Researcher: What surface does this minibinder cover on its target, an RxLR effector protein from Phytophthora parasitica? Here are the sequences.

Target: MARADAFNKKAELLAKHQTWIAKGMSVDDAFNAYKLQNKGRAIFGSDDVVDWAKFVKIEAGKENVGVKVLESLQKQYSDVVLARMIQSATTSSNPRVSKLATKVQTAQFTKWKNNLVGLKDVKKNLKAQVDAEAWSTVNRDLVKAYEIFRAS

Starting binder: VSFLLLSESERLEFVRRKFLRFARERLRASGQAGDASEEELEARKVDDDDDDDDTVEVQYAIRRIFRRQ

Structure prediction before any mutation:
Amino acid sequence: MARADAFNKKAELLAKHQTWIAKGMSVDDAFNAYKLQNKGRAIFGSDDVVDWAKFVKIEAGKENVGVKVLESLQKQYSDVVLARMIQSATTSSNPRVSKLATKVQTAQFTKWKNNLVGLKDVKKNLKAQVDAEAWSTVNRDLVKAYEIFRAS
Amino acid sequence: VSFLLLSESERLEFVRRKFLRFARERLRASGQAGDASEEELEARKVDDDDDDDDTVEVQYAIRRIFRRQ
Repeated sequence: MARADAFNKKAELLAKHQTWIAKGMSVDDAFNAYKLQNKGRAIFGSDDVVDWAKFVKIEAGKENVGVKVLESLQKQYSDVVLARMIQSATTSSNPRVSKLATKVQTAQFTKWKNNLVGLKDVKKNLKAQVDAEAWSTVNRDLVKAYEIFRAS
Repeated sequence: VSFLLLSESERLEFVRRKFLRFARERLRASGQAGDASEEELEARKVDDDDDDDDTVEVQYAIRRIFRRQ
């Protein structure tokens, strides 16, 4: 049954992650084990990133998931490219993906605010992108999301 | 005793047994019959939230039993 499969998957995942903890694996070791370095811009399109984030929660604590996931992803993507990927993922039809993306976005916006990154800086960095029509929708939503975050 | 001394199948079975134990305990606490079969317990709705009490309890049990993994 689908529910019995979900139970077994939950148990298998936790056993795997606890094995990795016992082996001393880092957040980045788990990233590589999930082969997330091979996903390109599609990284938020699969459940593997969610499963990896569950390992990050065990290793670093639930309050640190956004920061630790962000730190690992920043090794793979420029800050602005990552911000666009995250913004698109916040509207994912997969609620596990959109929830994770929101946590990572909050971490990125917090770093921007603490580093005095203004709306003009974000807009300037986004103007370097090519695909203007689809790109400007994501860009507008990203800028609006950061504006709301800064006012909070 | 290290968690790594168990085989992969033994580690999975340890985790499965802990989840089944906590599922049975929740049924007893709610006033339902606590002698449901393992198949019945496995078929119940699975909470996929990392914050659920059973997942936290299983993590804690592993840390307590197998210290300094």

Modeller: It covers a helical face where alanines, a phenylalanine and a leucine lie beside a stretch rich in lysine and arginine. The binder meets it with three helices, an N-terminal loop and an acidic loop. Every structure and binding outcome here is computed, with nothing measured.

Researcher: The first step is F3H. What does that mutation replace?

Modeller: F3, in the binder's N-terminal loop, rests against target Q18 and T19. The predicted effect is strongly negative, and the variant has no reliable placement. Histidine is smaller and more polar, so it may cover that patch poorly.

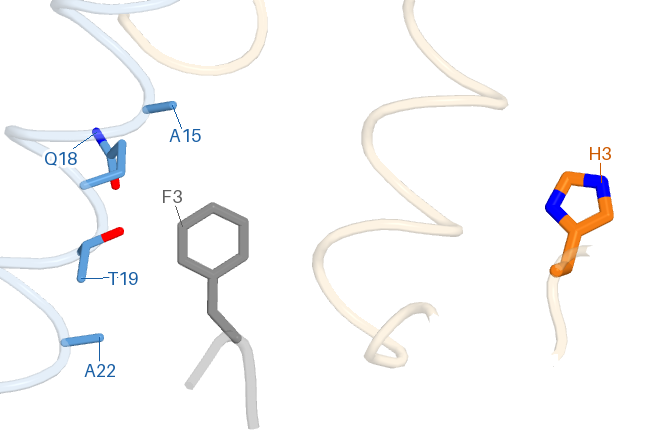
F3H is overlaid on the earlier pose near target A15, Q18, T19 and A22, with the old side chain gray, the new one orange and target residues blue. Dashes in these pictures mark polar contacts in a single prediction; the description keeps to bonds found in a majority of the models.

Researcher: What about K45V, in the binder's second helix?

Modeller: K45 only grazes target R3. The variant is a better predicted binder and becomes the running best. V45 lies against target F7 and K10, with a backbone hydrogen bond to K10. Binder A43 and V46 gain contact with target R3, although binder V46 and D47 let go of target K10, and binder R11 loses its hydrogen bond to target T19. A compact nonpolar side chain probably suits the aromatic ring, and removing a positive charge may help on this basic surface.

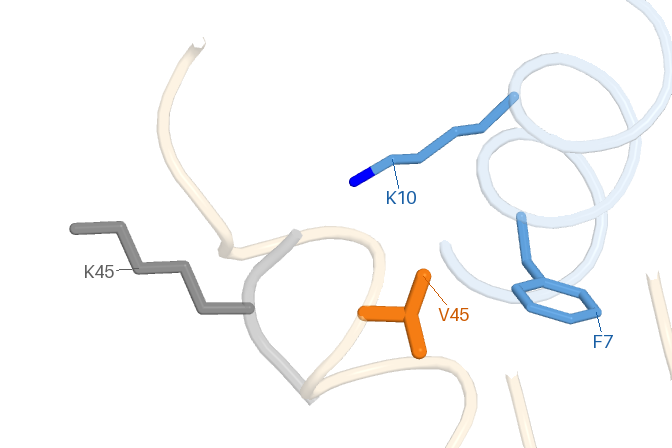
K45V is shown with target F7 and K10.

Researcher: With V45 carried forward, how does R11Y fare?

Modeller: R11, in the binder's first helix, now just brushes target A15 and T19. Tyrosine is predicted to impair binding severely. It touches target A15 and hydrogen-bonds to its backbone, but binder F3 loses target Q18, and binder L4 loses target T19 and A22. The ring may win its contacts by displacing the N-terminal loop.

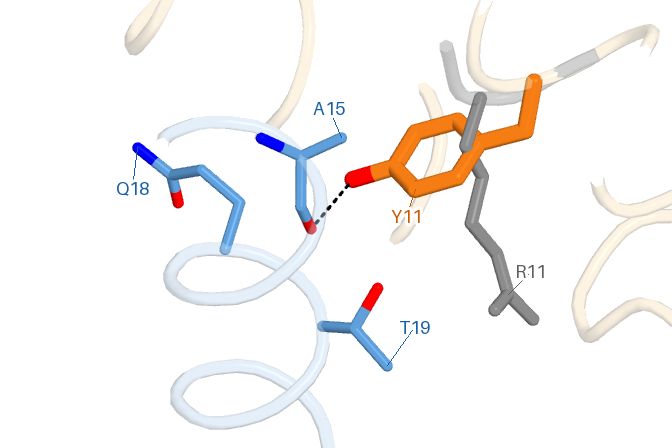
R11Y is shown with target A15, Q18 and T19.

Researcher: And A43P?

Modeller: A43, in the binder's second helix, touches target R3. This variant is a far poorer predicted binder, with no trustworthy pose. Proline lacks the backbone hydrogen used in helical bonding, so it plausibly distorts this helix.

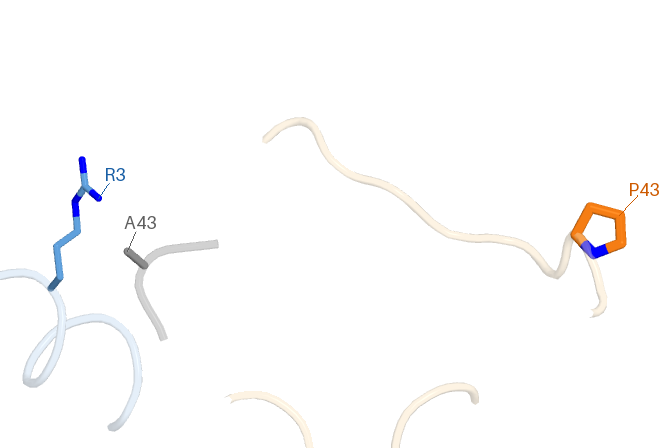
A43P is overlaid on the earlier pose beside target R3.

Researcher: What happens with F3M?

Modeller: Binder F3 still covers target Q18 and T19. The predicted effect is negative. Methionine keeps only Q18, binder L4 also loses target T19, and binder V46 and D47 lose their contacts with target R3. A flexible chain may support the loop less well than a broad ring.

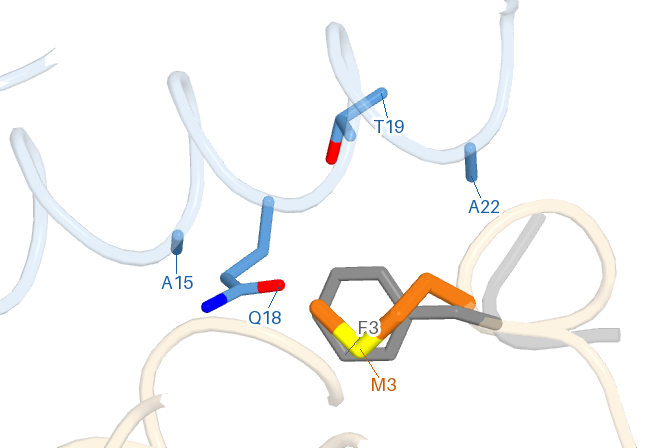
F3M is shown with target A15, Q18, T19 and A22.

Researcher: How about L20R, in the binder's first helix?

Modeller: L20 sits against target F7. Arginine is predicted to impair binding greatly, and the binder's position becomes uncertain. The likely cost is putting a charge into the nonpolar cluster around that ring.

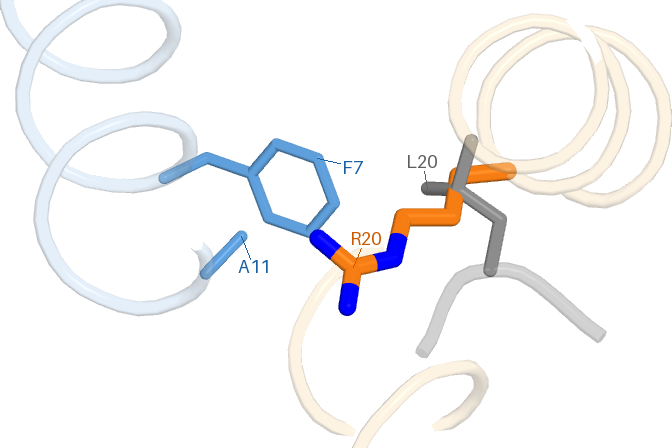
L20R is overlaid on the earlier pose near target F7 and A11.

Researcher: What does Q59Y do in the binder's third helix?

Modeller: Q59 contacts target Q18 and I58, and hydrogen-bonds to the latter's backbone. The mutation is predicted to improve binding and joins K45V in the running best. Y59 touches both residues plus target I21, and its backbone hydrogen bond is with Q18. Target K57 also gains a salt bridge from binder D53 and contact with binder V56. The ring probably helps by spanning the two isoleucines.

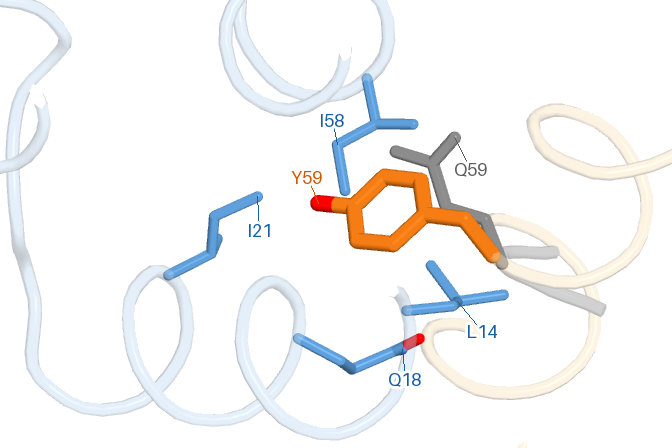
Q59Y is shown with target L14, Q18, I21 and I58.

Researcher: On that design, what comes of F3Y?

Modeller: Binder F3 again lies on target Q18 and T19. The predicted effect is roughly neutral, so F3 stays. Tyrosine keeps those contacts and hydrogen-bonds to the backbone of target A15, while binder R11 regains its bond to target T19. Taken with histidine and methionine, this suggests that the six-membered ring matters and the extra bonds add little.

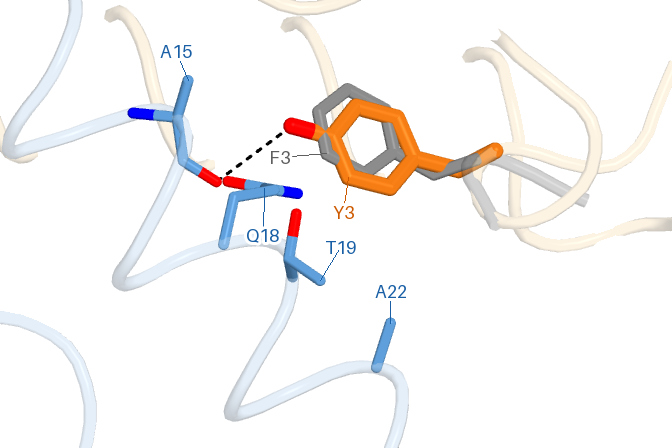
F3Y is shown with target A15, Q18, T19 and A22.

Researcher: And D51Y, in the binder's acidic loop?

Modeller: D51 has a salt bridge to target K103 and a backbone hydrogen bond with target K62. The variant is a much poorer predicted binder. Tyrosine loses both and merely skims target K10. Binder D52 takes over from D53 in pairing with target K57, and binder A43 leaves target R3. The negative charge probably helps position the loop among the lysines.

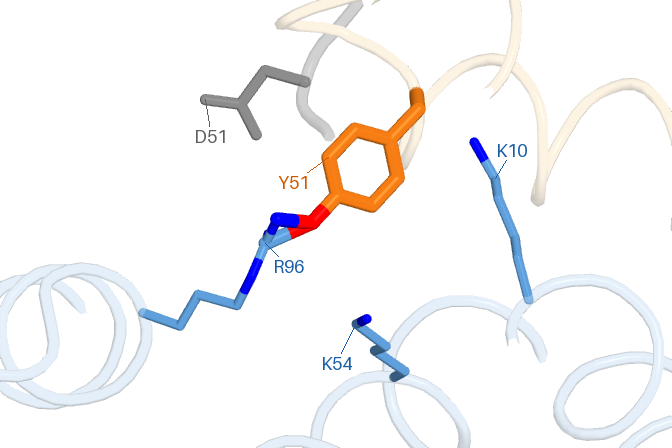
D51Y is shown with target K10, K54 and R96.

Researcher: What about V56L?

Modeller: V56, in the binder's third helix, leans on target K57. Predicted binding is essentially unchanged, and valine is kept. Leucine holds that contact and reaches target I58 too, so there seems to be room for a larger nonpolar group but little reward.

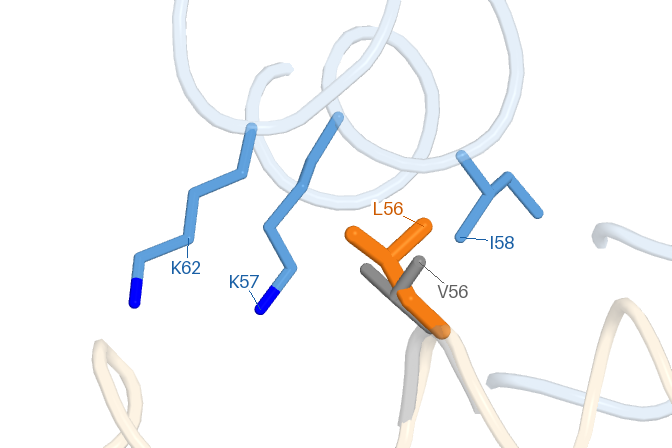
V56L is shown with target K57, I58 and K62.

Researcher: How does Y59F compare with the running best?

Modeller: Binder Y59 contacts target Q18, I21 and I58, with a backbone hydrogen bond to Q18. The two are comparable predicted binders, so Y59 remains. Phenylalanine preserves all these interactions, and binder T55 gains target I58. The hydroxyl appears dispensable, which points to the ring as the useful part.

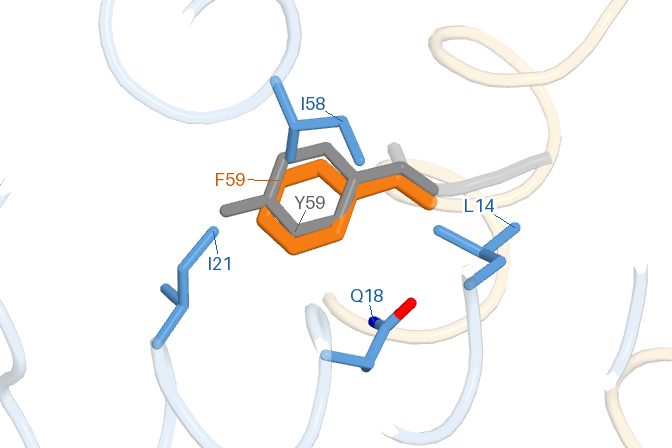
Y59F is shown with target L14, Q18, I21 and I58.

Researcher: What follows from V15M?

Modeller: V15, in the binder's first helix, nestles against target A11, L14 and A15. The predicted effect is large and negative. Methionine keeps these neighbours and adds target Q18, and binder R11 hydrogen-bonds to target T19, so the contacts do not explain the result. Crowding by the longer side chain is one possibility.

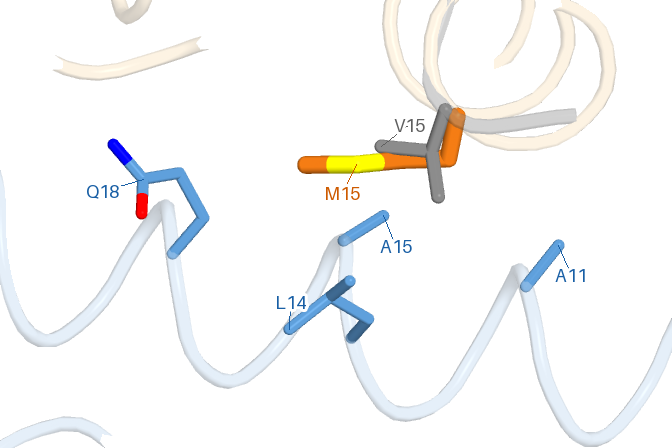
V15M is shown with target A11, L14, A15 and Q18.

Researcher: And the step V56S?

Modeller: Binder V56 rests on target K57. Serine makes a far poorer predicted binder and hardly reaches that lysine. Since leucine is tolerated, the position probably needs enough nonpolar bulk to meet the lysine's hydrocarbon stem.

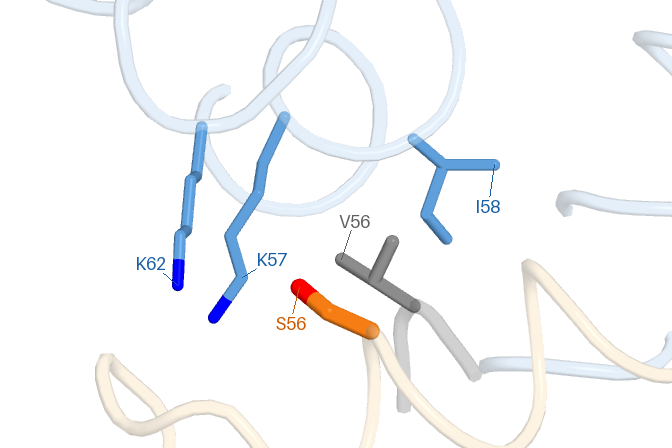
V56S is shown with target K57, I58 and K62.

Researcher: What does R16E change in the binder's first helix?

Modeller: R16 lies against target F7 and hydrogen-bonds to target N8. Glutamate is predicted to impair binding sharply, leaving no dependable pose. Being shorter and oppositely charged, it may be unable to reproduce those interactions.

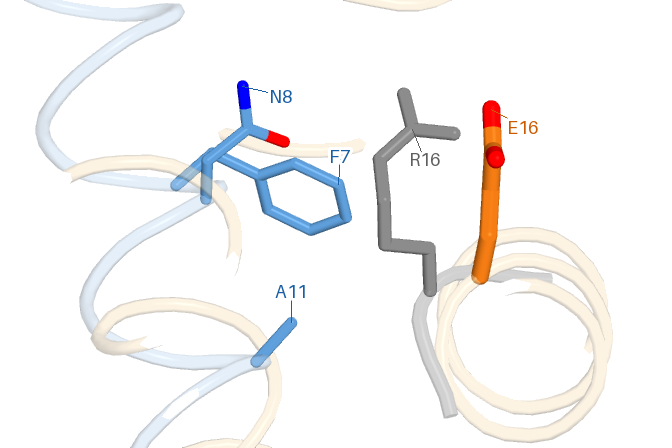
R16E is overlaid on the earlier pose near target F7, N8 and A11.

Researcher: And R16L at the same position?

Modeller: It replaces the same arginine, in contact with target F7 and N8. The predicted effect is again strongly negative, with no reliable placement. Charge reversal alone therefore cannot explain both results. Arginine's combination of reach, positive charge and hydrogen bonding may be what fits.

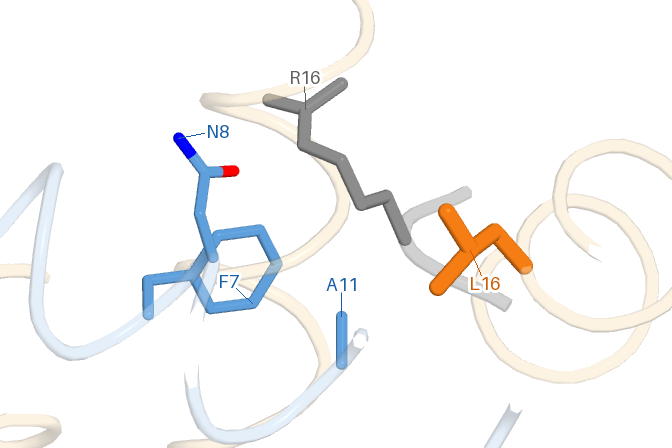
R16L is overlaid on the earlier pose near target F7, N8 and A11.

Researcher: How does D50M fare?

Modeller: D50, in the binder's acidic loop, forms salt bridges with target K54 and R96 and a backbone hydrogen bond with target K57. The variant is a poorer predicted binder. M50 has only a backbone hydrogen bond with target K10, and binder D51 loses its bridge to target K103. Without the charge, the loop probably shifts away from its basic partners.

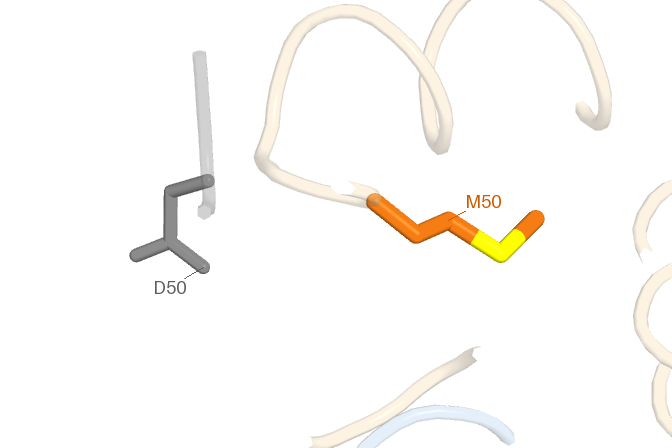
D50M is shown with no target residue near enough to be drawn.

Researcher: Which design is best overall?

Modeller: K45V+Q59Y, a far better predicted binder than the start, with a confidently modelled interface.

Its sequence is: VSFLLLSESERLEFVRRKFLRFARERLRASGQAGDASEEELEARVVDDDDDDDDTVEVYYAIRRIFRRQ

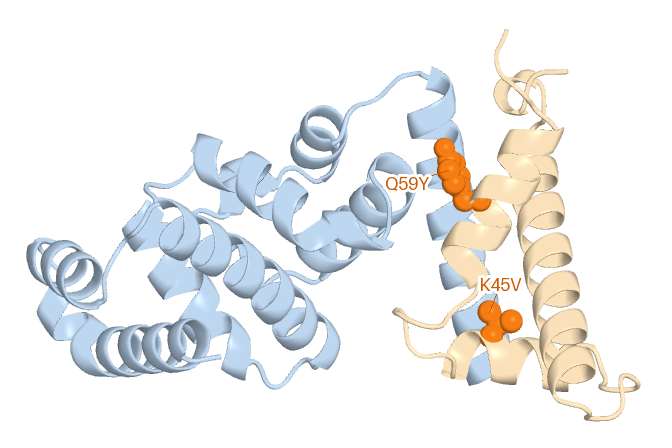
The whole complex has the target in pale blue and the binder in pale orange, with the K45V+Q59Y side chains as orange spheres.

Researcher: So what does this target want from a binder?

Modeller: The predictions favor nonpolar cover over target F7, A11 and L14, supplied by binder residues including V15, F19, L20, V45 and V46. They favor valine over methionine at binder position 15 and over lysine at 45, and arginine at 16 to meet target F7 and N8. Phenylalanine or tyrosine suits binder positions 3 and 59, around target Q18, and valine or leucine suits 56, against target K57. Aspartates at binder positions 50 and 51 match target K54, R96 and K103.

They argue against removing those acids, and against tyrosine at binder position 11, arginine at 20, proline at 43 or serine at 56. Extra contacts alone are a poor guide, since a side chain can touch more of this target while predicted binding stays level or falls.